Side-chain replacements in a nanobody against a DNA ligase BRCT domain

The target is the BRCT domain of DNA ligase from Ruminiclostridium cellulolyticum.

Target sequence: QSEQIFENLNFVITGSVEQFKNRDELKDVIEEKGGKVTGAVTSKTNYLINNDNMSNSSKNKKAKELNISIITEAQFLEWLNNGVRPE

Starting nanobody, numbered sequentially along the chain: QVQLVETGGGLVQPGGSLRLSCTASGFSFSLLDMHWVRQAPGKGLEWLSSIEFNGNPTSYADSVKGRFTISRDNAKNTLYLQMNSLQPDDTAVYFCARLLSKYSLLGSGYWGQGTQVTVSS

Predicted complex (target, then binder):
């Protein structure tokens, strides 16, 4: 188990959350584990977290353009619960 | 809204023990790491211990290692600090806290009101 499993990883959060109370709580967890949360998808973004991966949001479109992984809250929680650093 | 309420403080003789509790509400306690911090009279904040959301790993400041034990019960949204071998230097207000980092105590975070522990004959 690594305490800093998200070190040097950049996340963007969009859409609603279901397991966390709100996006700020999810942001706090990411930052506790060494990650960074920003407001816009860029070439530096490692993951976009969106429970609605079929949405036509500008962030989903930008992530697809930049070949950035779009993951769900459930996929994120799997990493957190298992202590596994994502690639 | 986030609320943290500490209980279990009091007056204890040197060498004695106390168990502090912190009841949490308003956030997903079982998904957040938690911390104990104290402030002795006229002193700054001293981080004491951390526990990850699932109960492991734990970490301790050198000043309390071996004497204090942090634990949590996620079903009860409660954080604990078992304090053994208490000495007068342990006299302080004890806070449970939700922090981004143990190295950034004055930054953002959520804190309880604290519970007074006094170690005195």
């Amino acid at each position: 188990q690594s305490e800093q499993i998200f070190e040097n990883l950049n996340f963007v959060i969009t859409g609603s959350v279901e397991q966390f109370k709100n996006r700020d709580e999810l942001k706090d967890v990411i930052e506790e584990k060494g990650g960074k949360v920003t407001g816009a998808v860029t070439s530096k973004t490692n993951y976009l977290i969106n429970n609605d991966n079929m949405s036509n949001s500008s962030k989903n479109k930008k992530a697809k353009e930049l070949n950035i992984s779009i993951i769900t809250e459930a996929q994120f929680l799997e990493w957190l619960n298992n202590g596994v650093r994502p690639e | 809204q986030v609320q943290l309420v500490e209980t279990g403080g009091g007056l204890v003789q040197p060498g004695g023990s106390l168990r502090l509790s912190c009841t949490a509400s308003g956030f997903s306690f079982s998904l957040l790491d938690m911390h104990w911090v104290r402030q002795a009279p006229g002193k700054g904040l001293e981080w004491l211990s951390s526990i990850e959301f699932n109960g492991n790993p734990t970490s301790y400041a050198d000043s309390v290692k071996g004497r204090f034990t942090i634990s949590r019960d996620n079903a009860k949204n409660t954080l604990y600090l078992q304090m053994n071998s208490l000495q007068p230097d342990d006299t302080a207000v004890y806070f449970c806290a939700r922090l981004l980092s143990k190295y950034s105590l004055l930054g953002s975070g959520y804190w309880g009101q604290g519970t007074q522990v006094t170690v005195s004959s």

All structures and binding effects described here are computed, and only experiments could confirm them.

The first variant combines S28T in CDR1 with N54P in CDR2, and its predicted affinity is lower than that of the starting nanobody. Neither molecule can be placed reliably on the target, so there are no contacts to explain the difference. The starting sequence remains the working design.

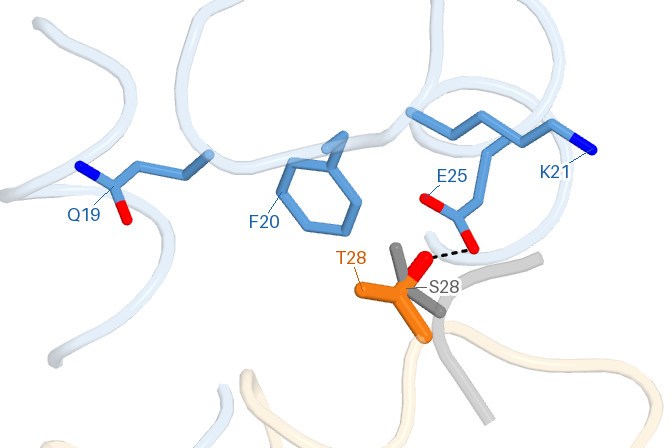
S28T near target Gln19, Phe20, Lys21 and Glu25, with the old side chain in gray, the new one in orange and target residues in blue. Only one of the repeated predictions is pictured each time, with dashes for its possible hydrogen bonds; the discussion ignores those that don't recur across predictions.

The CDR2 replacement P57R gives higher predicted affinity. The nanobody now takes up a defined position, with Arg57 forming a salt bridge to target Glu3. A long, positive side chain suits this acidic loop residue, and removing proline may also free the CDR2 backbone. This variant becomes the working design.

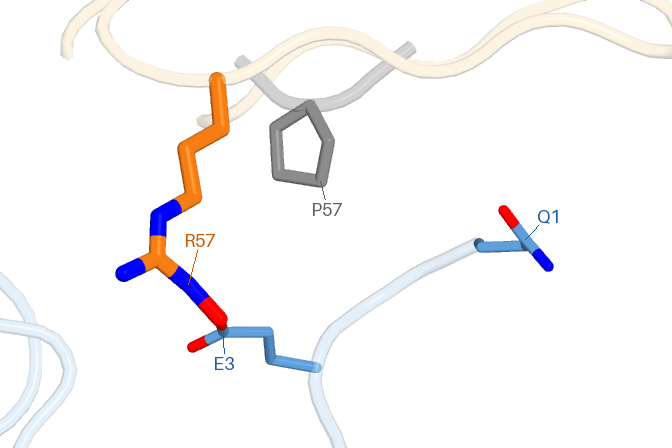
P57R beside target Gln1 and Glu3.

With D33R in CDR1, predicted affinity is much lower. Binder Asp33 lies close to the like charge of target Glu32, but it also forms a salt bridge with target Lys33. Arginine might seem a better neighbor for the glutamate, yet the variant has no dependable docking arrangement. Trading the salt bridge for a bulky positive group beside the lysine probably outweighs any benefit, and Asp33 stays.

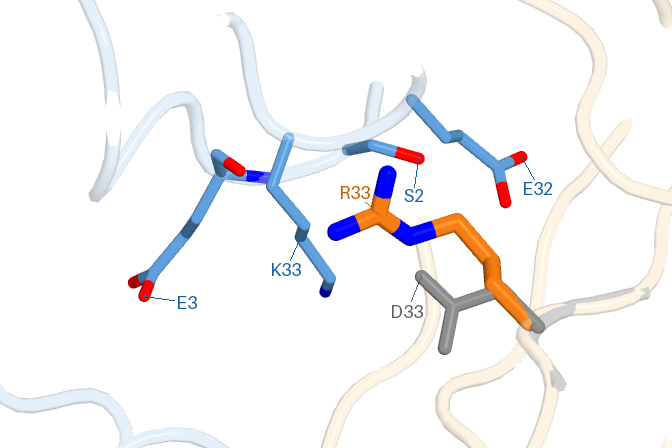
D33R overlaid on the working design's pose, with target Ser2, Glu3, Glu32 and Lys33.

R57L, in CDR2, lowers predicted affinity. Leucine cannot form the salt bridge to target Glu3 and only grazes that residue and Gln1. Nearby, binder Glu52 escapes the like charge of target Glu3 and pairs with target Lys33, but this apparently does not make up the loss. Arg57 is retained.

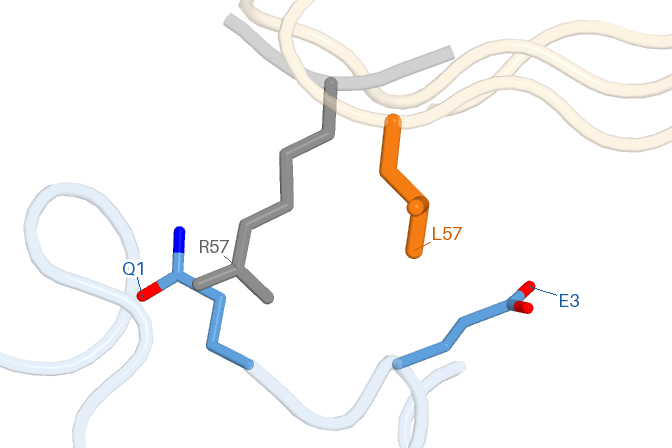
R57L with target Gln1 and Glu3.

For S104D in CDR3, predicted affinity is higher. Neither serine nor aspartate keeps a consistent contact with the target, so the effect seems indirect. Binder Asp33 now rests against target Glu32 and hydrogen-bonds to it through the backbone, while binder His35 loses its hydrogen bond to the same glutamate. Binder Glu52 also gains a salt bridge with target Lys33. Asp104 joins the working design.

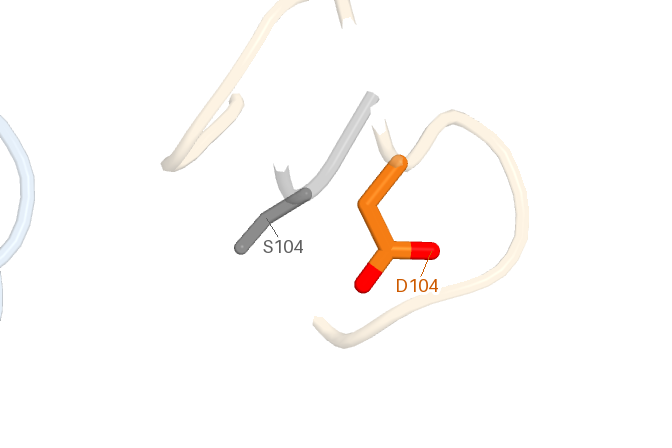
S104D, with no target residue near enough to be shown.

The CDR3 replacement Y110V has lower predicted affinity and is set aside. Tyr110 brushes target Asp28, whereas the shorter valine makes no lasting contact. The backbone hydrogen bond from binder Asp33 to target Glu32 also disappears, which suggests that the aromatic ring helps seat the nanobody despite its light touch.

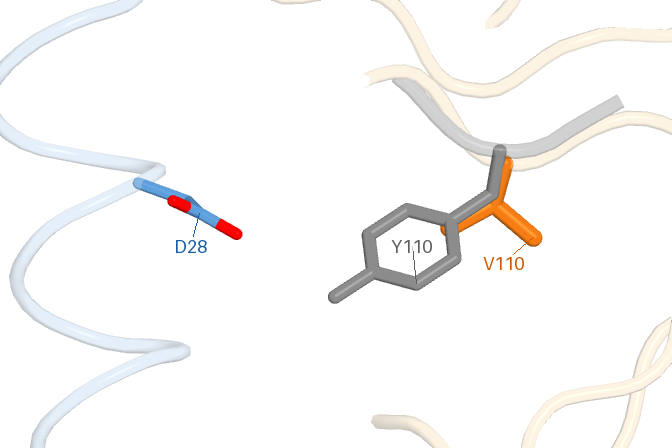
Y110V near target Asp28.

Predicted affinity is lower with L100N, also in CDR3. Leu100 lies against target Asp28, while asparagine instead makes a hydrogen bond to target Glu31 and a backbone-to-backbone one with target Glu32. Binder His35 regains its bond to that Glu32, and binder Asp33 loses its backbone bond there. The new polar contacts seem to be worth less than the fit that leucine provides, so Leu100 stays.

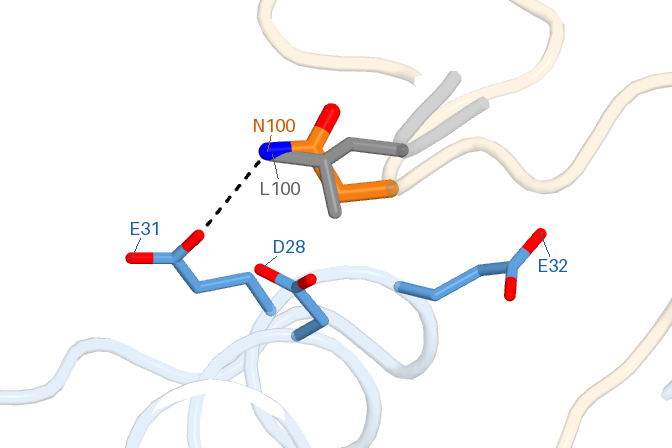
L100N among target Asp28, Glu31 and Glu32.

Together, T58S in CDR2 and L99I in CDR3 give higher predicted affinity, and both are carried forward. Binder position 58 has no persistent target contact before or after, and position 99 only skims target Glu32 with either side chain. The contacts do not explain the gain, and it cannot be assigned to either replacement alone.

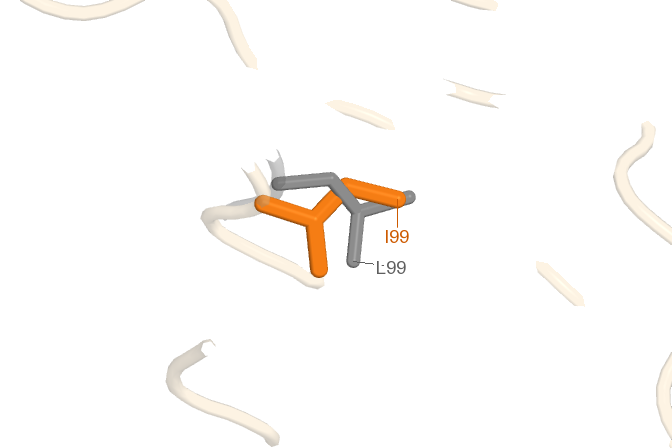
L99I, which has no target residue within drawing distance.

R57P returns the starting residue to CDR2, and predicted affinity is far lower. Arg57 both leans on target Glu3 and forms a salt bridge with it, whereas with proline the nanobody's placement is uncertain again. The replacements accepted since P57R evidently cannot stand in for the arginine, which is kept.

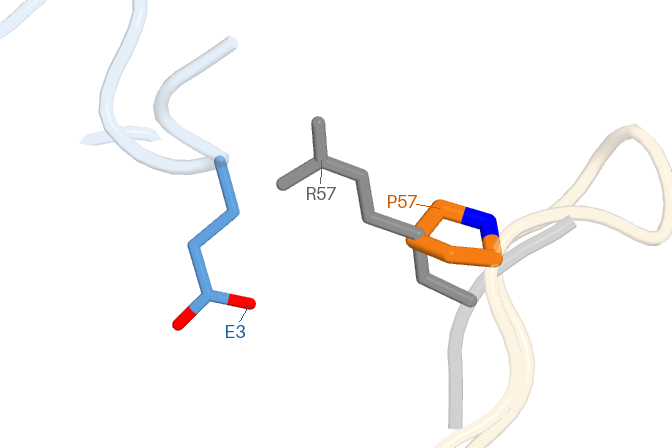
R57P next to target Glu3.

F53Y adds a hydroxyl group to a CDR2 ring and makes predicted affinity much lower. Both rings sit against target Lys33 and Leu80, and tyrosine even adds a hydrogen bond to the Leu80 backbone, so the contacts alone do not account for the loss. The hydroxyl may be costly to strip of water, or it may crowd a close-fitting site. The working design keeps Phe53.

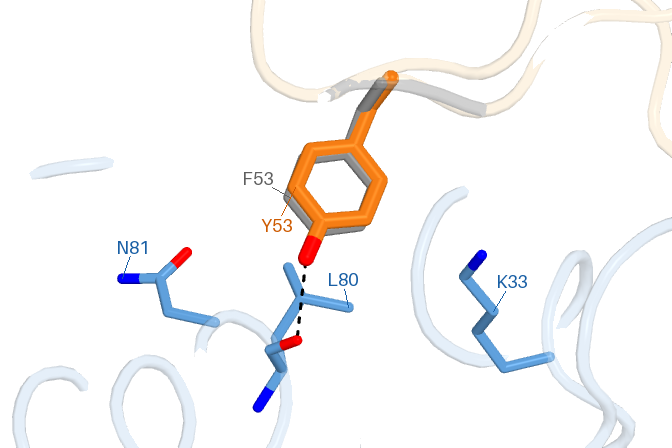
F53Y with target Lys33, Leu80 and Asn81.

The variant carrying L31Y in CDR1 has far lower predicted affinity. Leu31 makes a hydrophobic contact with target Phe20, but with tyrosine no reliable complex emerges. A larger, more rigid side chain with a polar tip probably fits this nonpolar patch poorly, and leucine remains.

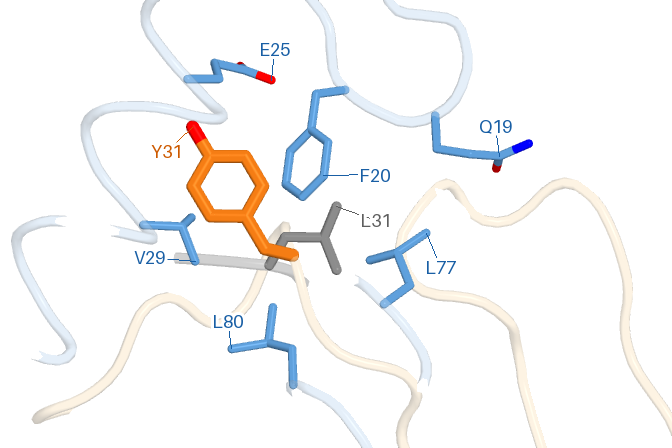
L31Y and its surroundings, including target Phe20, Val29, Leu77 and Leu80.

With L100M in CDR3, predicted affinity is much lower. In the current working design Leu100 nestles against target Asp28 and Glu31, whereas methionine makes only glancing contact with Glu31 and Glu32. As with asparagine, the hydrogen bond to target Glu32 passes from the backbone of binder Asp33 to binder His35. Hydrophobicity alone seems insufficient here, and leucine's branched shape may be what matters. Leu100 is retained.

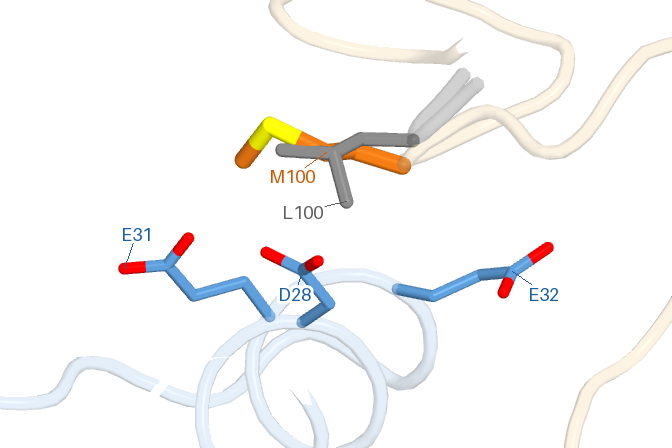
L100M beside target Asp28, Glu31 and Glu32.

Pairing S28Y with L32D in CDR1 lowers predicted affinity sharply. Binder Ser28 hydrogen-bonds to target Glu25 through both backbone and side chain, and binder Leu32 rests on target Glu25 and Val29. The variant has no well-defined position on the target. Tyrosine may be too large to replace the serine, and aspartate would bring negative charge to a glutamate and a nonpolar valine. Either could be responsible, and neither is adopted.

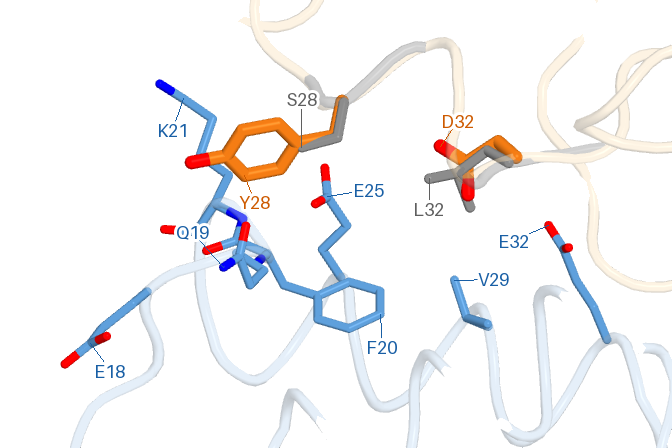
S28Y and L32D overlaid on the working design's pose, near target residues including Phe20, Glu25, Val29 and Glu32.

On its own, the CDR1 replacement L32I gives far lower predicted affinity. Where leucine fits against target Glu25 and Val29, its isomer leaves the docking unresolved. Isoleucine branches closer to the backbone, so this spot on the target helix probably depends on shape as well as nonpolar character. Leu32 stays.

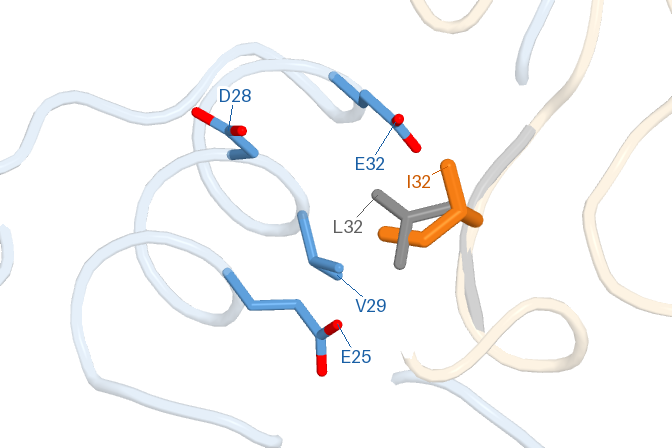
L32I superimposed on the working design's pose, with target Glu25, Asp28, Val29 and Glu32.

For K102N in CDR3, predicted affinity is much lower. Lys102 has no stable partner on the target, yet the asparagine variant cannot be positioned with confidence. Direct contacts offer no explanation, although the lysine may support the loop's conformation or add general attraction to an acidic surface. It is kept.

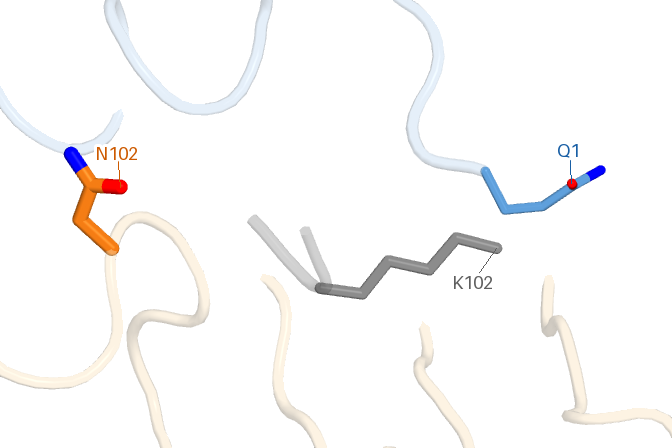
K102N laid over the working design's pose, with target Gln1.

A variant with F27N in CDR1 and Y110I in CDR3 shows far lower predicted affinity. Binder Phe27 lightly touches target Lys21 and Glu25, and binder Tyr110 does the same at target Asp28. Without these rings there is no trustworthy model of the complex. They may help organize their loops, but the two effects cannot be separated, and the working design is unchanged.

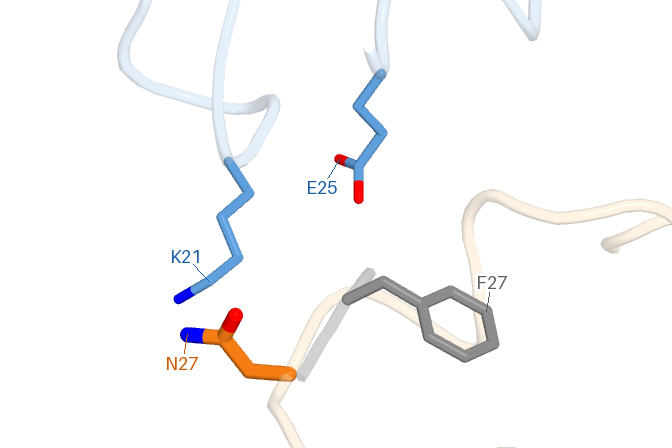
F27N overlaid on the working design's pose, near target Lys21 and Glu25.

S108K, in CDR3, yields higher predicted affinity. Ser108 makes no sustained contact, whereas lysine reaches the target helix, forms salt bridges with its Asp24 and Asp28, and lies along Asp28. Matching these acidic residues with a positive charge appears to outweigh the loss of the salt bridge between binder Glu52 and target Lys33. Lys108 is carried forward.

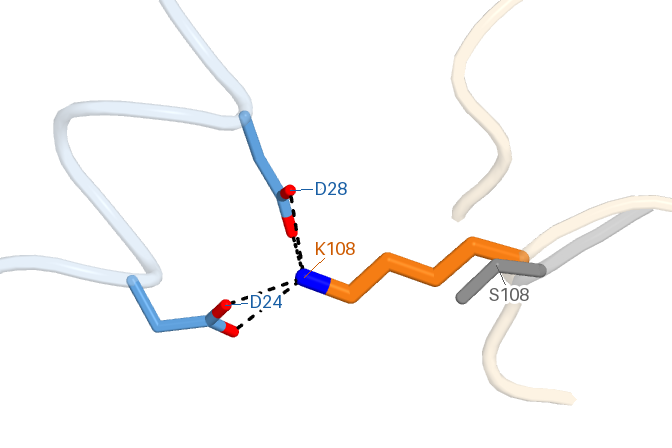
S108K with target Asp24 and Asp28.

The best design of the series carries P57R, T58S, L99I, S104D and S108K. Its predicted affinity is much higher than that of the starting nanobody, and its interface is modelled with confidence.

Final sequence: QVQLVETGGGLVQPGGSLRLSCTASGFSFSLLDMHWVRQAPGKGLEWLSSIEFNGNRSSYADSVKGRFTISRDNAKNTLYLQMNSLQPDDTAVYFCARILSKYDLLGKGYWGQGTQVTVSS

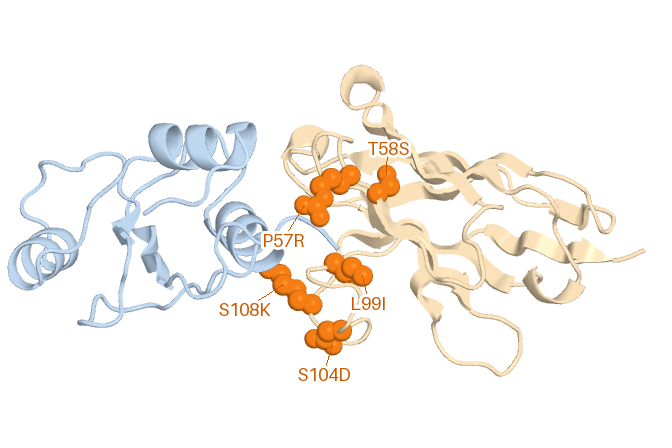
The whole final complex, with the target in pale blue, the nanobody in pale orange and side chains that differ from the start as orange spheres.

Against this target, the predictions favor complementary charges around closely fitted nonpolar side chains. Binder Arg98 and Lys108 supply positive charge to target Asp28, and Lys108 also pairs with target Asp24, to which binder Tyr110 hydrogen-bonds. Arginine is preferred at binder position 57, although in the final model it rests against target Glu3 without the earlier salt bridge. Positive charge is not favored everywhere, since target Lys33 is matched by the binder's acidic Asp33. The small, polar binder Ser28 serves target Glu25.

The favored packing places binder Leu31 on target Phe20 and Leu77, binder Leu32 on target Glu25 and Val29, binder Phe53 on target Lys33 and Leu80, and binder Leu100 on target Asp28 and Glu31. The predictions argue against reshaping these side chains, even conservatively or for an extra hydrogen bond. They also disfavor proline at binder position 57, charge reversal at position 33, and treating Lys102 or Tyr110 as dispensable because their direct contacts are sparse or absent.